# Side-chain changes in a minibinder against a Paenibacillus glycosyl transferase

The target was a glycosyl transferase from Paenibacillus.

Target sequence: MFPKINDVLYIQVAGTDQKEESFEYKSRIAEEDSQNFLIEIPMSQTSGHLKKLFLGEELSIFFMSEGGIKNYFNTHVTGFKDDVLRMVRIHKPAPDSISKIQRRNFLRVKANLEIAVKHGANESRFVAETHDVGGGGVSFQTQGSHHLEEGESLSCWVLVPYKNGTQEHVPFQSEIVRIQQMENDRKLIMLKYEKIADQERQKLIKYCFERQLEFRGKS

Starting binder sequence: MKRYYSDEEKEEIYKRALKYAKERGAKTERDFARLFQEFINENPEISRRLALGVFLLFKEEDL

This is the structural model for those sequences.
Amino acid sequence: MFPKINDVLYIQVAGTDQKEESFEYKSRIAEEDSQNFLIEIPMSQTSGHLKKLFLGEELSIFFMSEGGIKNYFNTHVTGFKDDVLRMVRIHKPAPDSISKIQRRNFLRVKANLEIAVKHGANESRFVAETHDVGGGGVSFQTQGSHHLEEGESLSCWVLVPYKNGTQEHVPFQSEIVRIQQMENDRKLIMLKYEKIADQERQKLIKYCFERQLEFRGKS
Amino acid sequence: MKRYYSDEEKEEIYKRALKYAKERGAKTERDFARLFQEFINENPEISRRLALGVFLLFKEEDL
């Protein structure tokens, strides 16, 4: 089932809670084009306040189909339209990504960002380059014999550059979920975030969106 | 602005950041990381790349 103009959207912003009440915001599809839906500014179902959204912000959404069946998809803010009222543009999901089961999918992009890594157990401290970056985790490559094991926690700061020339540090705690041997004696260290503030996660999500646009805008 | 920072300059910035964090009750590395971000935001002359290197100097025992 695919959402249509006038379908009501129930929206969760940057959350992991799978309960229905976590989809606090309500909106409606007003218009569409080949790649995007244009939706009303989401409104809190409890407070009635409008939710300010930012470019690249990740959204978890469901809509109802016949029989009260919930259909879930993830998307992100691609833009805004200022007319009589400001509206929000979101990316249309691939039809095969719509599910009766909620899934958290963060956009992930290949990116070589600087990351400072501290491993408290053996007091190893180093700077490396990321391999990919996303709202759910990062991976980085390292050379040499840093003693790292799956399941261990790392304290990290990643330096995130934006298109407008600004940069942000993003602090987080992470867990090593996989270590993969790479070419030239490098290792790929795959992390999931253990503790990351929502504000900090959004900095990474914004970067991923900008990066994705660069890939698609090549000519 | 291309500038090379000496080890002395990094250490001086670290000492300033450590003082800033201690004055605000930092007890853990997590406390320091949050407060160091505030410190860097208030001192824009410190480059973000240099700040990354200064973060690596932090030791919890210094608090």

All structures and effects were computed, with outcomes judged from interface scores, and none was measured in an experiment.

## Step 1: Phe36→Glu

Changing Phe36→Glu in the binder's second helix reduced predicted binding. The phenylalanine had rested against target Trp157, and the variant could not be placed reliably on the target. A charged carboxylate was probably a poor substitute for a nonpolar ring beside that indole. The starting sequence remained the working design.

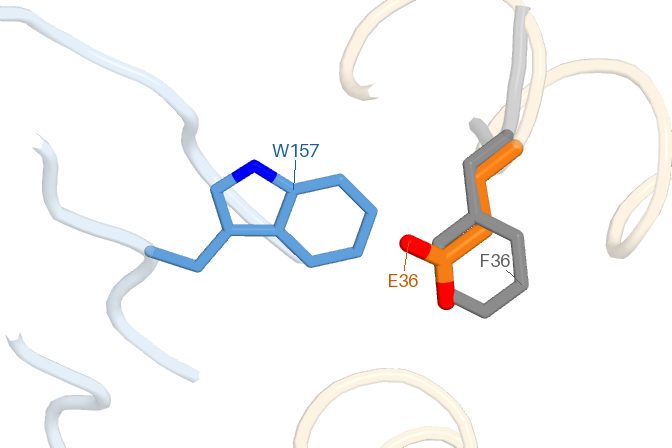
Phe36→Glu is overlaid on the earlier pose beside target Trp157, with the old side chain gray, the new one orange and the target blue. These views use one predicted model apiece and draw its polar contacts as dashes; the text goes by what most predictions agree on, which may be fewer bonds.

## Step 2: Ala33→Arg, Leu52→Lys, Phe58→Leu and Lys59→Gln

With Ala33→Arg, Leu52→Lys, Phe58→Leu and Lys59→Gln, predicted binding was weaker, and the set was dropped. Binder Ala33 in helix 2 and Leu52 in helix 4 had both touched target Trp157. In the loop after helix 4, Phe58 had made backbone hydrogen bonds to target Lys118 and Arg125, while Lys59 only grazed the latter. No dependable pose emerged, but placing two long, charged side chains near the tryptophan may have been costly.

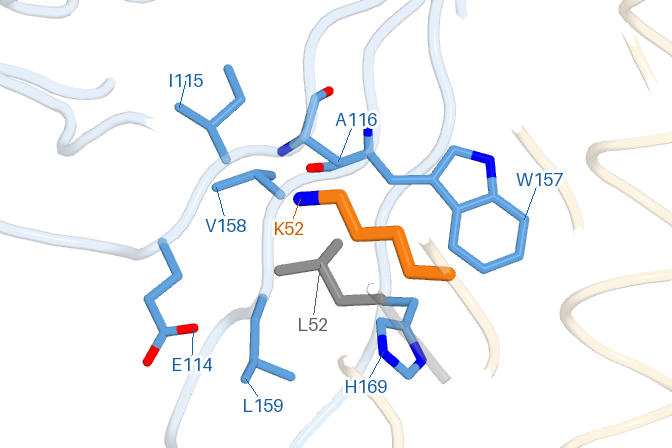
Leu52→Lys is superimposed on the earlier pose near target Glu114, Ala116 and Trp157.

## Step 3: Arg30→Glu, Ala33→Thr, Leu52→Val and Phe55→Trp

Together, Arg30→Glu, Ala33→Thr, Leu52→Val and Phe55→Trp improved predicted binding, and all four entered the working design. In helix 4, binder Trp55 kept the phenylalanine's contacts with target Lys118 and Trp157, and its larger ring also reached Ala116, Ser155 and Cys156. Binder Val52 lay against target Leu159, whereas the leucine had met Glu114, Ala116 and Trp157.

In helix 2, Thr33 added packing on target Pro171, and Glu30 formed a salt bridge with target Lys195 where the arginine had lacked a steady partner. The broader footprint of Trp55 was a plausible source of the gain, although its share was not isolated.

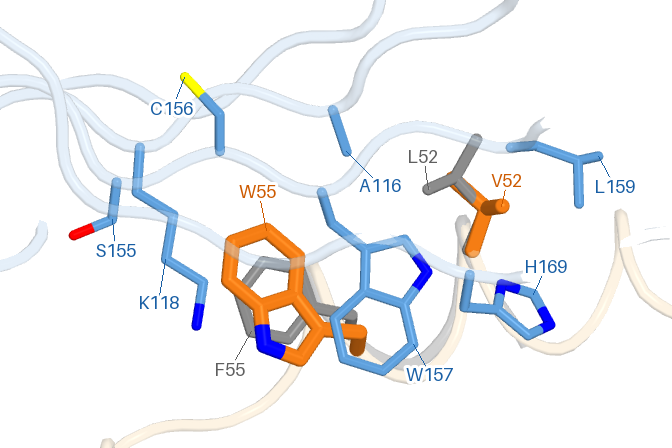
Phe55→Trp and Leu52→Val appear with target Ala116, Lys118, Ser155, Cys156, Trp157 and Leu159.

## Step 4: Glu30→Gln, Val52→Leu and Leu56→Glu

The variant carrying Glu30→Gln, Val52→Leu and Leu56→Glu was far inferior by the score and was discarded. Its pose was too uncertain to interpret. Binder Leu56 in helix 4 had nestled among target Ala116, Lys118, Arg125 and Phe126. Glutamate might seem suited to those basic neighbors, but lysine and arginine also offer hydrocarbon stems for packing. Losing that packing was a likelier cause than neutralizing binder position 30 or restoring the original leucine at 52.

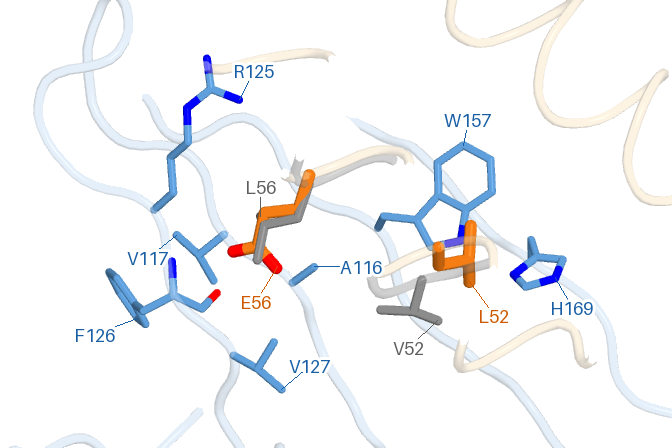
Leu56→Glu and Val52→Leu are laid onto the earlier pose by target Ala116, Arg125, Phe126 and Trp157.

## Step 5: Gln37→Met

Predicted binding was essentially unchanged by Gln37→Met in helix 2, so the glutamine stayed. It had packed against target Trp157 and Pro171 and hydrogen-bonded to Glu200 and the backbone of His169. Methionine kept the packing and extended it to His169 but gave up both bonds, while binder Arg48 gained one to the backbone of target Gln167. Gains and losses apparently balanced.

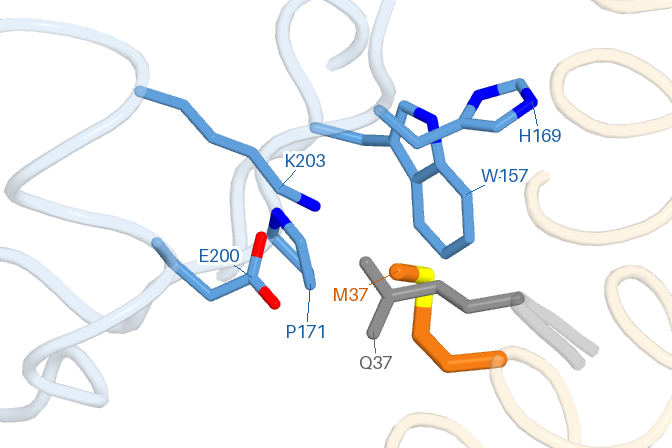
Gln37→Met is shown among target Trp157, His169, Pro171 and Glu200.

## Step 6: Glu30→Ala

The single change Glu30→Ala left predicted binding about the same, and the working design kept Glu30. Alanine removed the salt bridge to target Lys195 and put nothing in its place. That pair therefore seemed to contribute little, as often happens when water can solvate both charges.

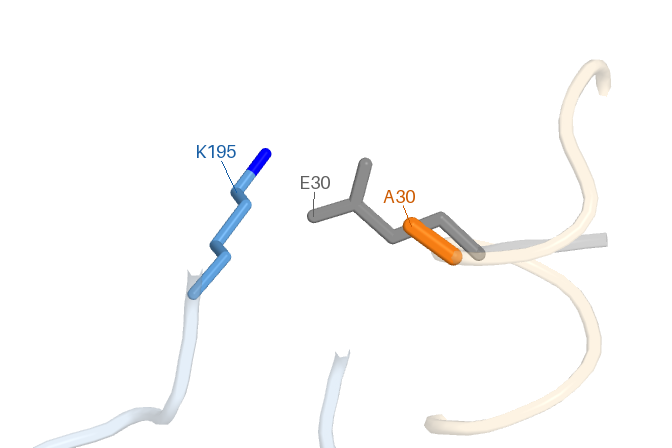
Glu30→Ala is shown opposite target Lys195.

## Step 7: Gln37→Ala, Arg49→Lys, Leu56→Met and Leu57→Asp

Combining Gln37→Ala, Arg49→Lys, Leu56→Met and Leu57→Asp reduced predicted binding, and none was kept. Binder Ala37 lost all of the glutamine's packing and hydrogen bonds. In helix 3, Lys49 did not maintain the arginine's salt bridge to target Glu114, despite carrying the same charge. Binder Met56 preserved the leucine's contacts except with target Lys118, and position 57 still only brushed target Arg125. Several losses may have added up.

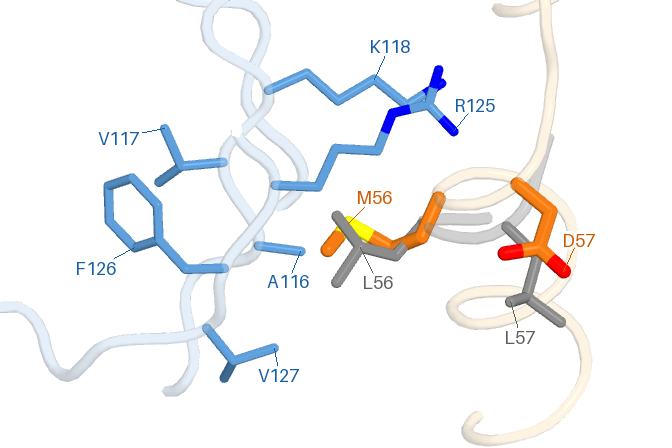
Leu56→Met and Leu57→Asp appear beside target Ala116, Lys118, Arg125 and Phe126.

## Step 8: Thr33→Trp

After Thr33→Trp, predicted binding was much weaker, so threonine was retained. It had fitted against target Trp157 and Pro171, and the variant gave no trustworthy complex. Alanine and threonine had both been accommodated here, which suggested that a rigid double ring was too bulky for the space.

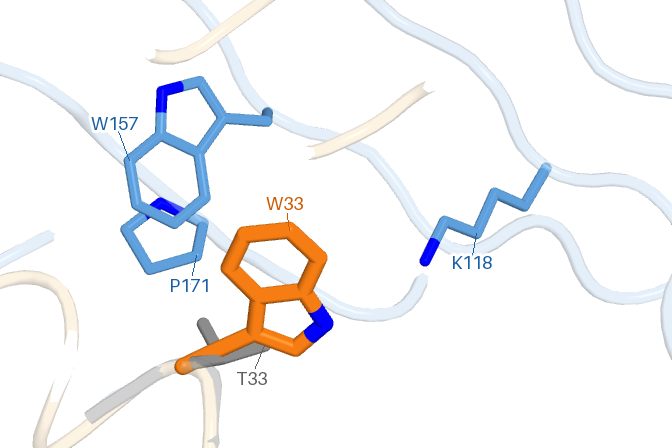
Thr33→Trp is overlaid on the earlier pose with target Lys118, Trp157 and Pro171.

## Step 9: Thr33→Ile, Phe36→Met and Trp55→Tyr

The changes Thr33→Ile, Phe36→Met and Trp55→Tyr made the design inferior by the score and were set aside. Binder Ile33 and Met36 touched the same target residues as their predecessors, and Tyr55 lost only target Ser155. The contacts thus explained little, though smaller side chains at 36 and 55 may have covered the surface around target Trp157 less fully.

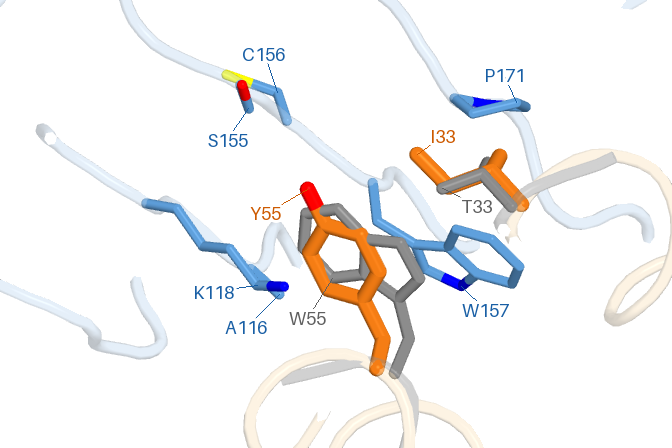
Trp55→Tyr and Thr33→Ile are drawn with target Lys118, Ser155, Trp157 and Pro171.

## Step 10: Tyr4→Met, Ile13→Val and Ala51→Gln

Predicted binding became stronger with Tyr4→Met, Ile13→Val and Ala51→Gln, and this variant became the working design. Binder position 4, in a loop, and position 13, in helix 1, had no steady target contact before or after. In the loop preceding helix 4, Ala51 had scarcely reached target His169, whereas the longer Gln51 leaned on Trp157.

Binder Ile40 also came against that tryptophan. Meanwhile, binder Gln37 lost its bond to the target His169 backbone, and Arg49 its salt bridge to target Glu114. Fuller coverage of Trp157 may have outweighed these polar losses, but no single change could be credited.

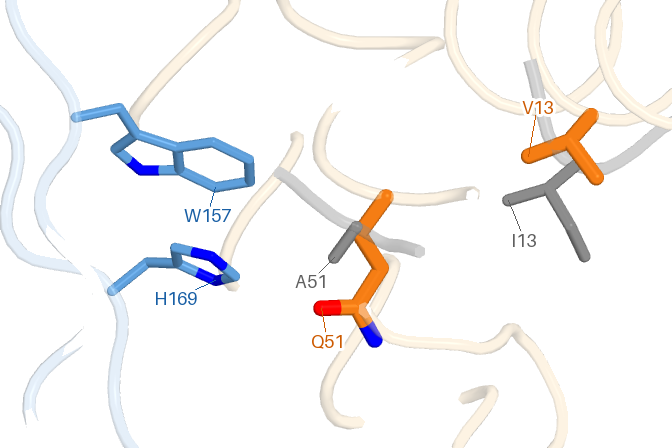
Ala51→Gln and Ile13→Val are shown with target Trp157 and His169.

## Step 11: Thr33→Met, Leu56→Gln and Lys59→Tyr

Introducing Thr33→Met, Leu56→Gln and Lys59→Tyr greatly reduced predicted binding, and the working design stood. Binder Gln56 lay along target Arg125, Phe126 and Val127, without the leucine's packing on Ala116 or its backbone hydrogen bond to Arg125. Binder Met33 reached target Trp157 and Phe172, but neighboring Gln37 and Ile40 lost their packing on that tryptophan, perhaps through crowding. New contacts, including one from binder Tyr59 to target Asn122, evidently did not compensate.

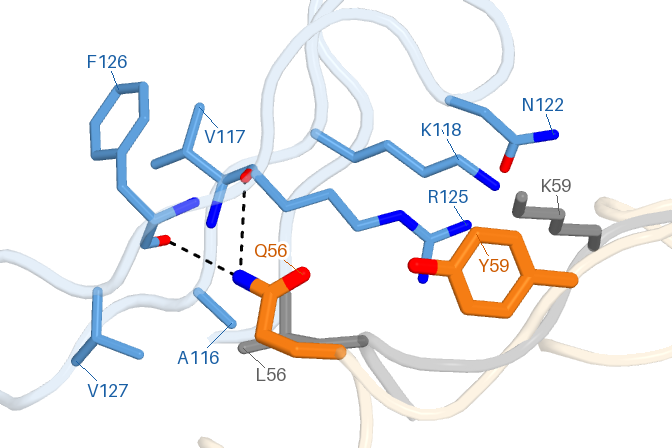
Leu56→Gln and Lys59→Tyr appear near target Ala116, Asn122, Arg125, Phe126 and Val127.

## Step 12: Gln37→Met

Tried on the current working design, Gln37→Met improved predicted binding and was carried forward. The glutamine's hydrogen bonds to target Trp157 and Glu200 disappeared, and methionine packed across Trp157, His169 and Pro171. Binder Ile40 also reached His169, and Ser47 gained backbone hydrogen bonds to target Gln167 and His169, although binder Phe58 lost its bond to target Lys118.

The same change had been neutral in step 5. One possible reason was that the glutamine had since lost its bond to the His169 backbone, making it cheaper to replace. A change can be worth retesting once its surroundings have shifted.

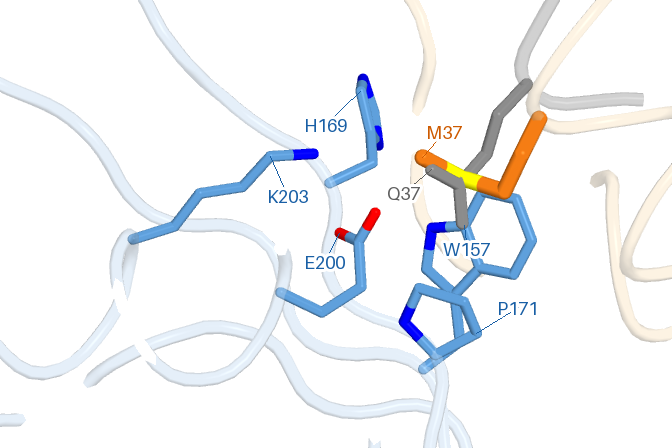
Gln37→Met is drawn against target Trp157, His169, Pro171 and Glu200.

## Step 13: Glu29→Asp, Arg49→Glu and Leu50→Met

Far weaker predicted binding followed Glu29→Asp, Arg49→Glu and Leu50→Met, which were not adopted. In helix 2, the shorter Asp29 kept the salt bridge to target Lys118 but no longer packed against it. Binder Glu49 lost a marginal contact with target Gln167, and loop residue Met50 lacked the leucine's packing on target His169. The backbone bonds from binder Ser47 vanished too, suggesting that helix 3 had become less well seated.

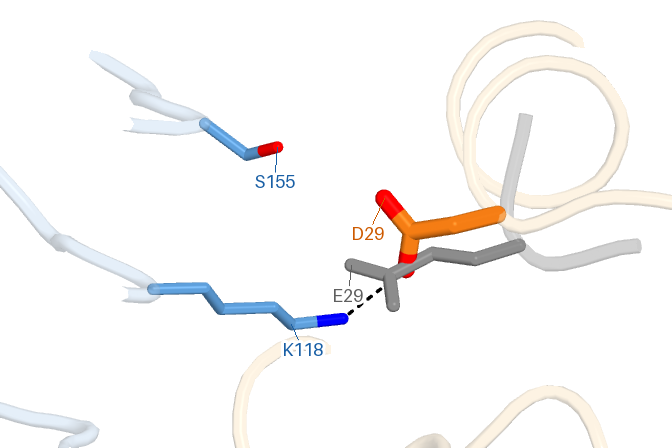
Glu29→Asp is shown next to target Lys118 and Ser155.

## Step 14: Glu29→Asn, Val52→His and Leu56→Tyr

A design with Glu29→Asn, Val52→His and Leu56→Tyr proved far inferior by the score and was dropped. Binder Val52 had by now settled among target Glu114, Ala116, Val127, Trp157 and Leu159. Histidine hydrogen-bonded to Glu114 but lost Ala116, Trp157 and Leu159, probably a poor trade in a largely nonpolar site. Binder Tyr56 gave up packing on target Lys118, Arg125 and Phe126, and neutral Asn29 offered that lysine only a hydrogen bond.

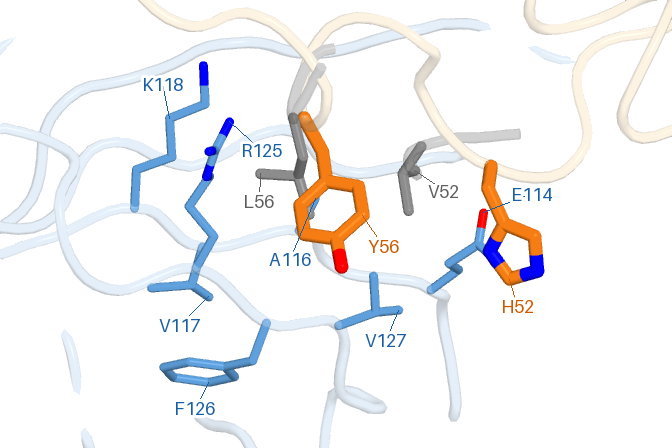
Val52→His and Leu56→Tyr appear with target Glu114, Ala116, Arg125 and Val127.

## Step 15: Arg48→Asn, Val52→Tyr, Trp55→Tyr and Phe58→Tyr

The set Arg48→Asn, Val52→Tyr, Trp55→Tyr and Phe58→Tyr sharply reduced predicted binding and was rejected. Its placement on the target was unresolved. Binder Arg48 and Phe58 had made backbone bonds to target Gln167 and Arg125, respectively, which other residues could in principle preserve. Suspicion fell more on helix 4, where tyrosine may have overfilled the valine's site and underfilled the tryptophan's.

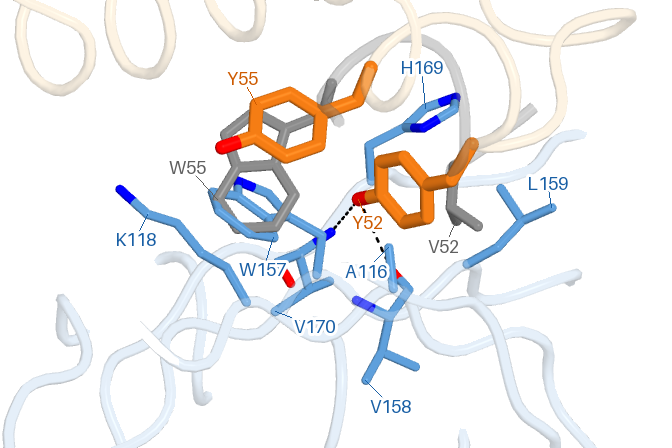
Val52→Tyr and Trp55→Tyr are superimposed on the earlier pose near target Ala116, Lys118, Trp157 and Leu159.

## Step 16: Phe36→Gln, Met37→Asp and Ser47→Pro

With Phe36→Gln, Met37→Asp and Ser47→Pro, predicted binding was much weaker, and the working design was left as it was. Binder Gln36 still touched target Trp157, but with a polar amide. Binder Asp37 lost the methionine's packing and formed a salt bridge with target Lys203, at the price of sitting near the like charge of Glu200. Binder Pro47, which has no backbone NH to donate, lost the bonds to target Gln167 and His169, and adjacent Arg48 lost its backbone bond too. Any of these could have contributed.

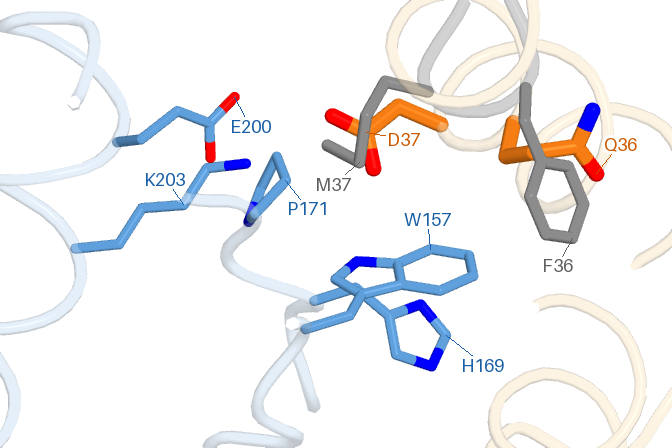
Met37→Asp and Phe36→Gln are shown among target Trp157, Pro171, Glu200 and Lys203.

## Step 17: Glu29→Trp, Met37→His, Val52→Ile and Gly53→Leu

Making Glu29→Trp, Met37→His, Val52→Ile and Gly53→Leu greatly reduced predicted binding, and the changes were discarded. Without a reliable pose, the cause stayed uncertain. Binder Trp29 could not form the salt bridge to target Lys118, and His37 put a polar ring where methionine had packed. Added bulk at binder positions 52 and 53, where glycine had just skimmed target Val127, may also have crowded helix 4.

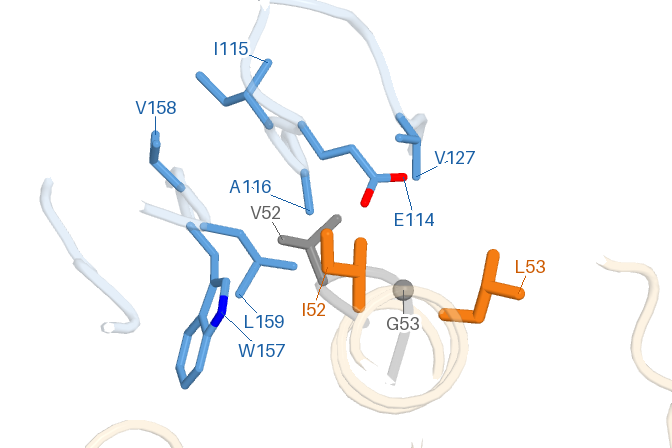
Val52→Ile and Gly53→Leu are laid onto the earlier pose beside target Glu114, Ala116, Val127, Trp157 and Leu159.

## The final design

The best design was the one from step 12, far superior to the start by the score and with a confidently predicted interface. It carried Tyr4→Met, Ile13→Val, Arg30→Glu, Ala33→Thr, Gln37→Met, Ala51→Gln, Leu52→Val and Phe55→Trp.

Final binder sequence: MKRMYSDEEKEEVYKRALKYAKERGAKTEEDFTRLFMEFINENPEISRRLQVGVWLLFKEEDL

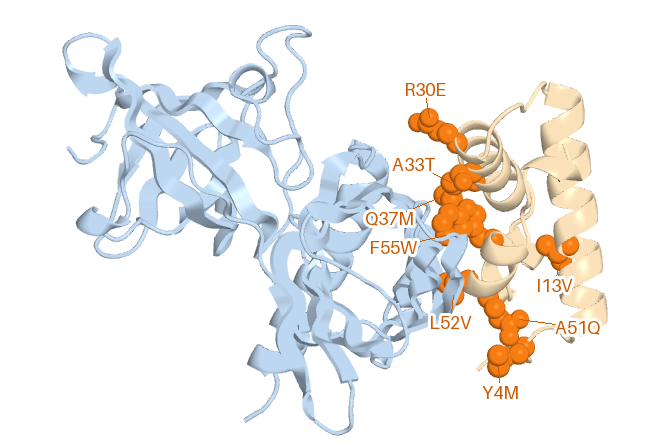
The whole final complex is shown with the target pale blue, the binder pale orange and the side chains that differ from the start as orange spheres.

## What this target wants from a binder

The predictions favored close, mostly nonpolar packing around target Trp157 and its neighboring strands. On binder helix 2, that meant a small residue such as threonine at 33, phenylalanine at 36, methionine at 37 and isoleucine at 40. On helix 4, it meant compact valine at 52, broad tryptophan at 55 and aliphatic leucine at 56. Of the gains, only that from Met37 was isolated, and it depended on the surrounding sequence.

Around this core, the favored design made backbone hydrogen bonds from binder positions 47 and 48 to the target's Gln167–His169 stretch, and from 56 and 58 to target Arg125. Binder Glu29 both packed and paired with target Lys118, whereas the salt bridge from Glu30 appeared dispensable.

The predictions disfavored glutamate at binder position 36 and tryptophan at 33, each tested alone. On the less direct evidence of combined changes, they also argued against polar or aromatic replacements at 52 and 56, a smaller ring at 55, aspartate at 37 and proline at 47.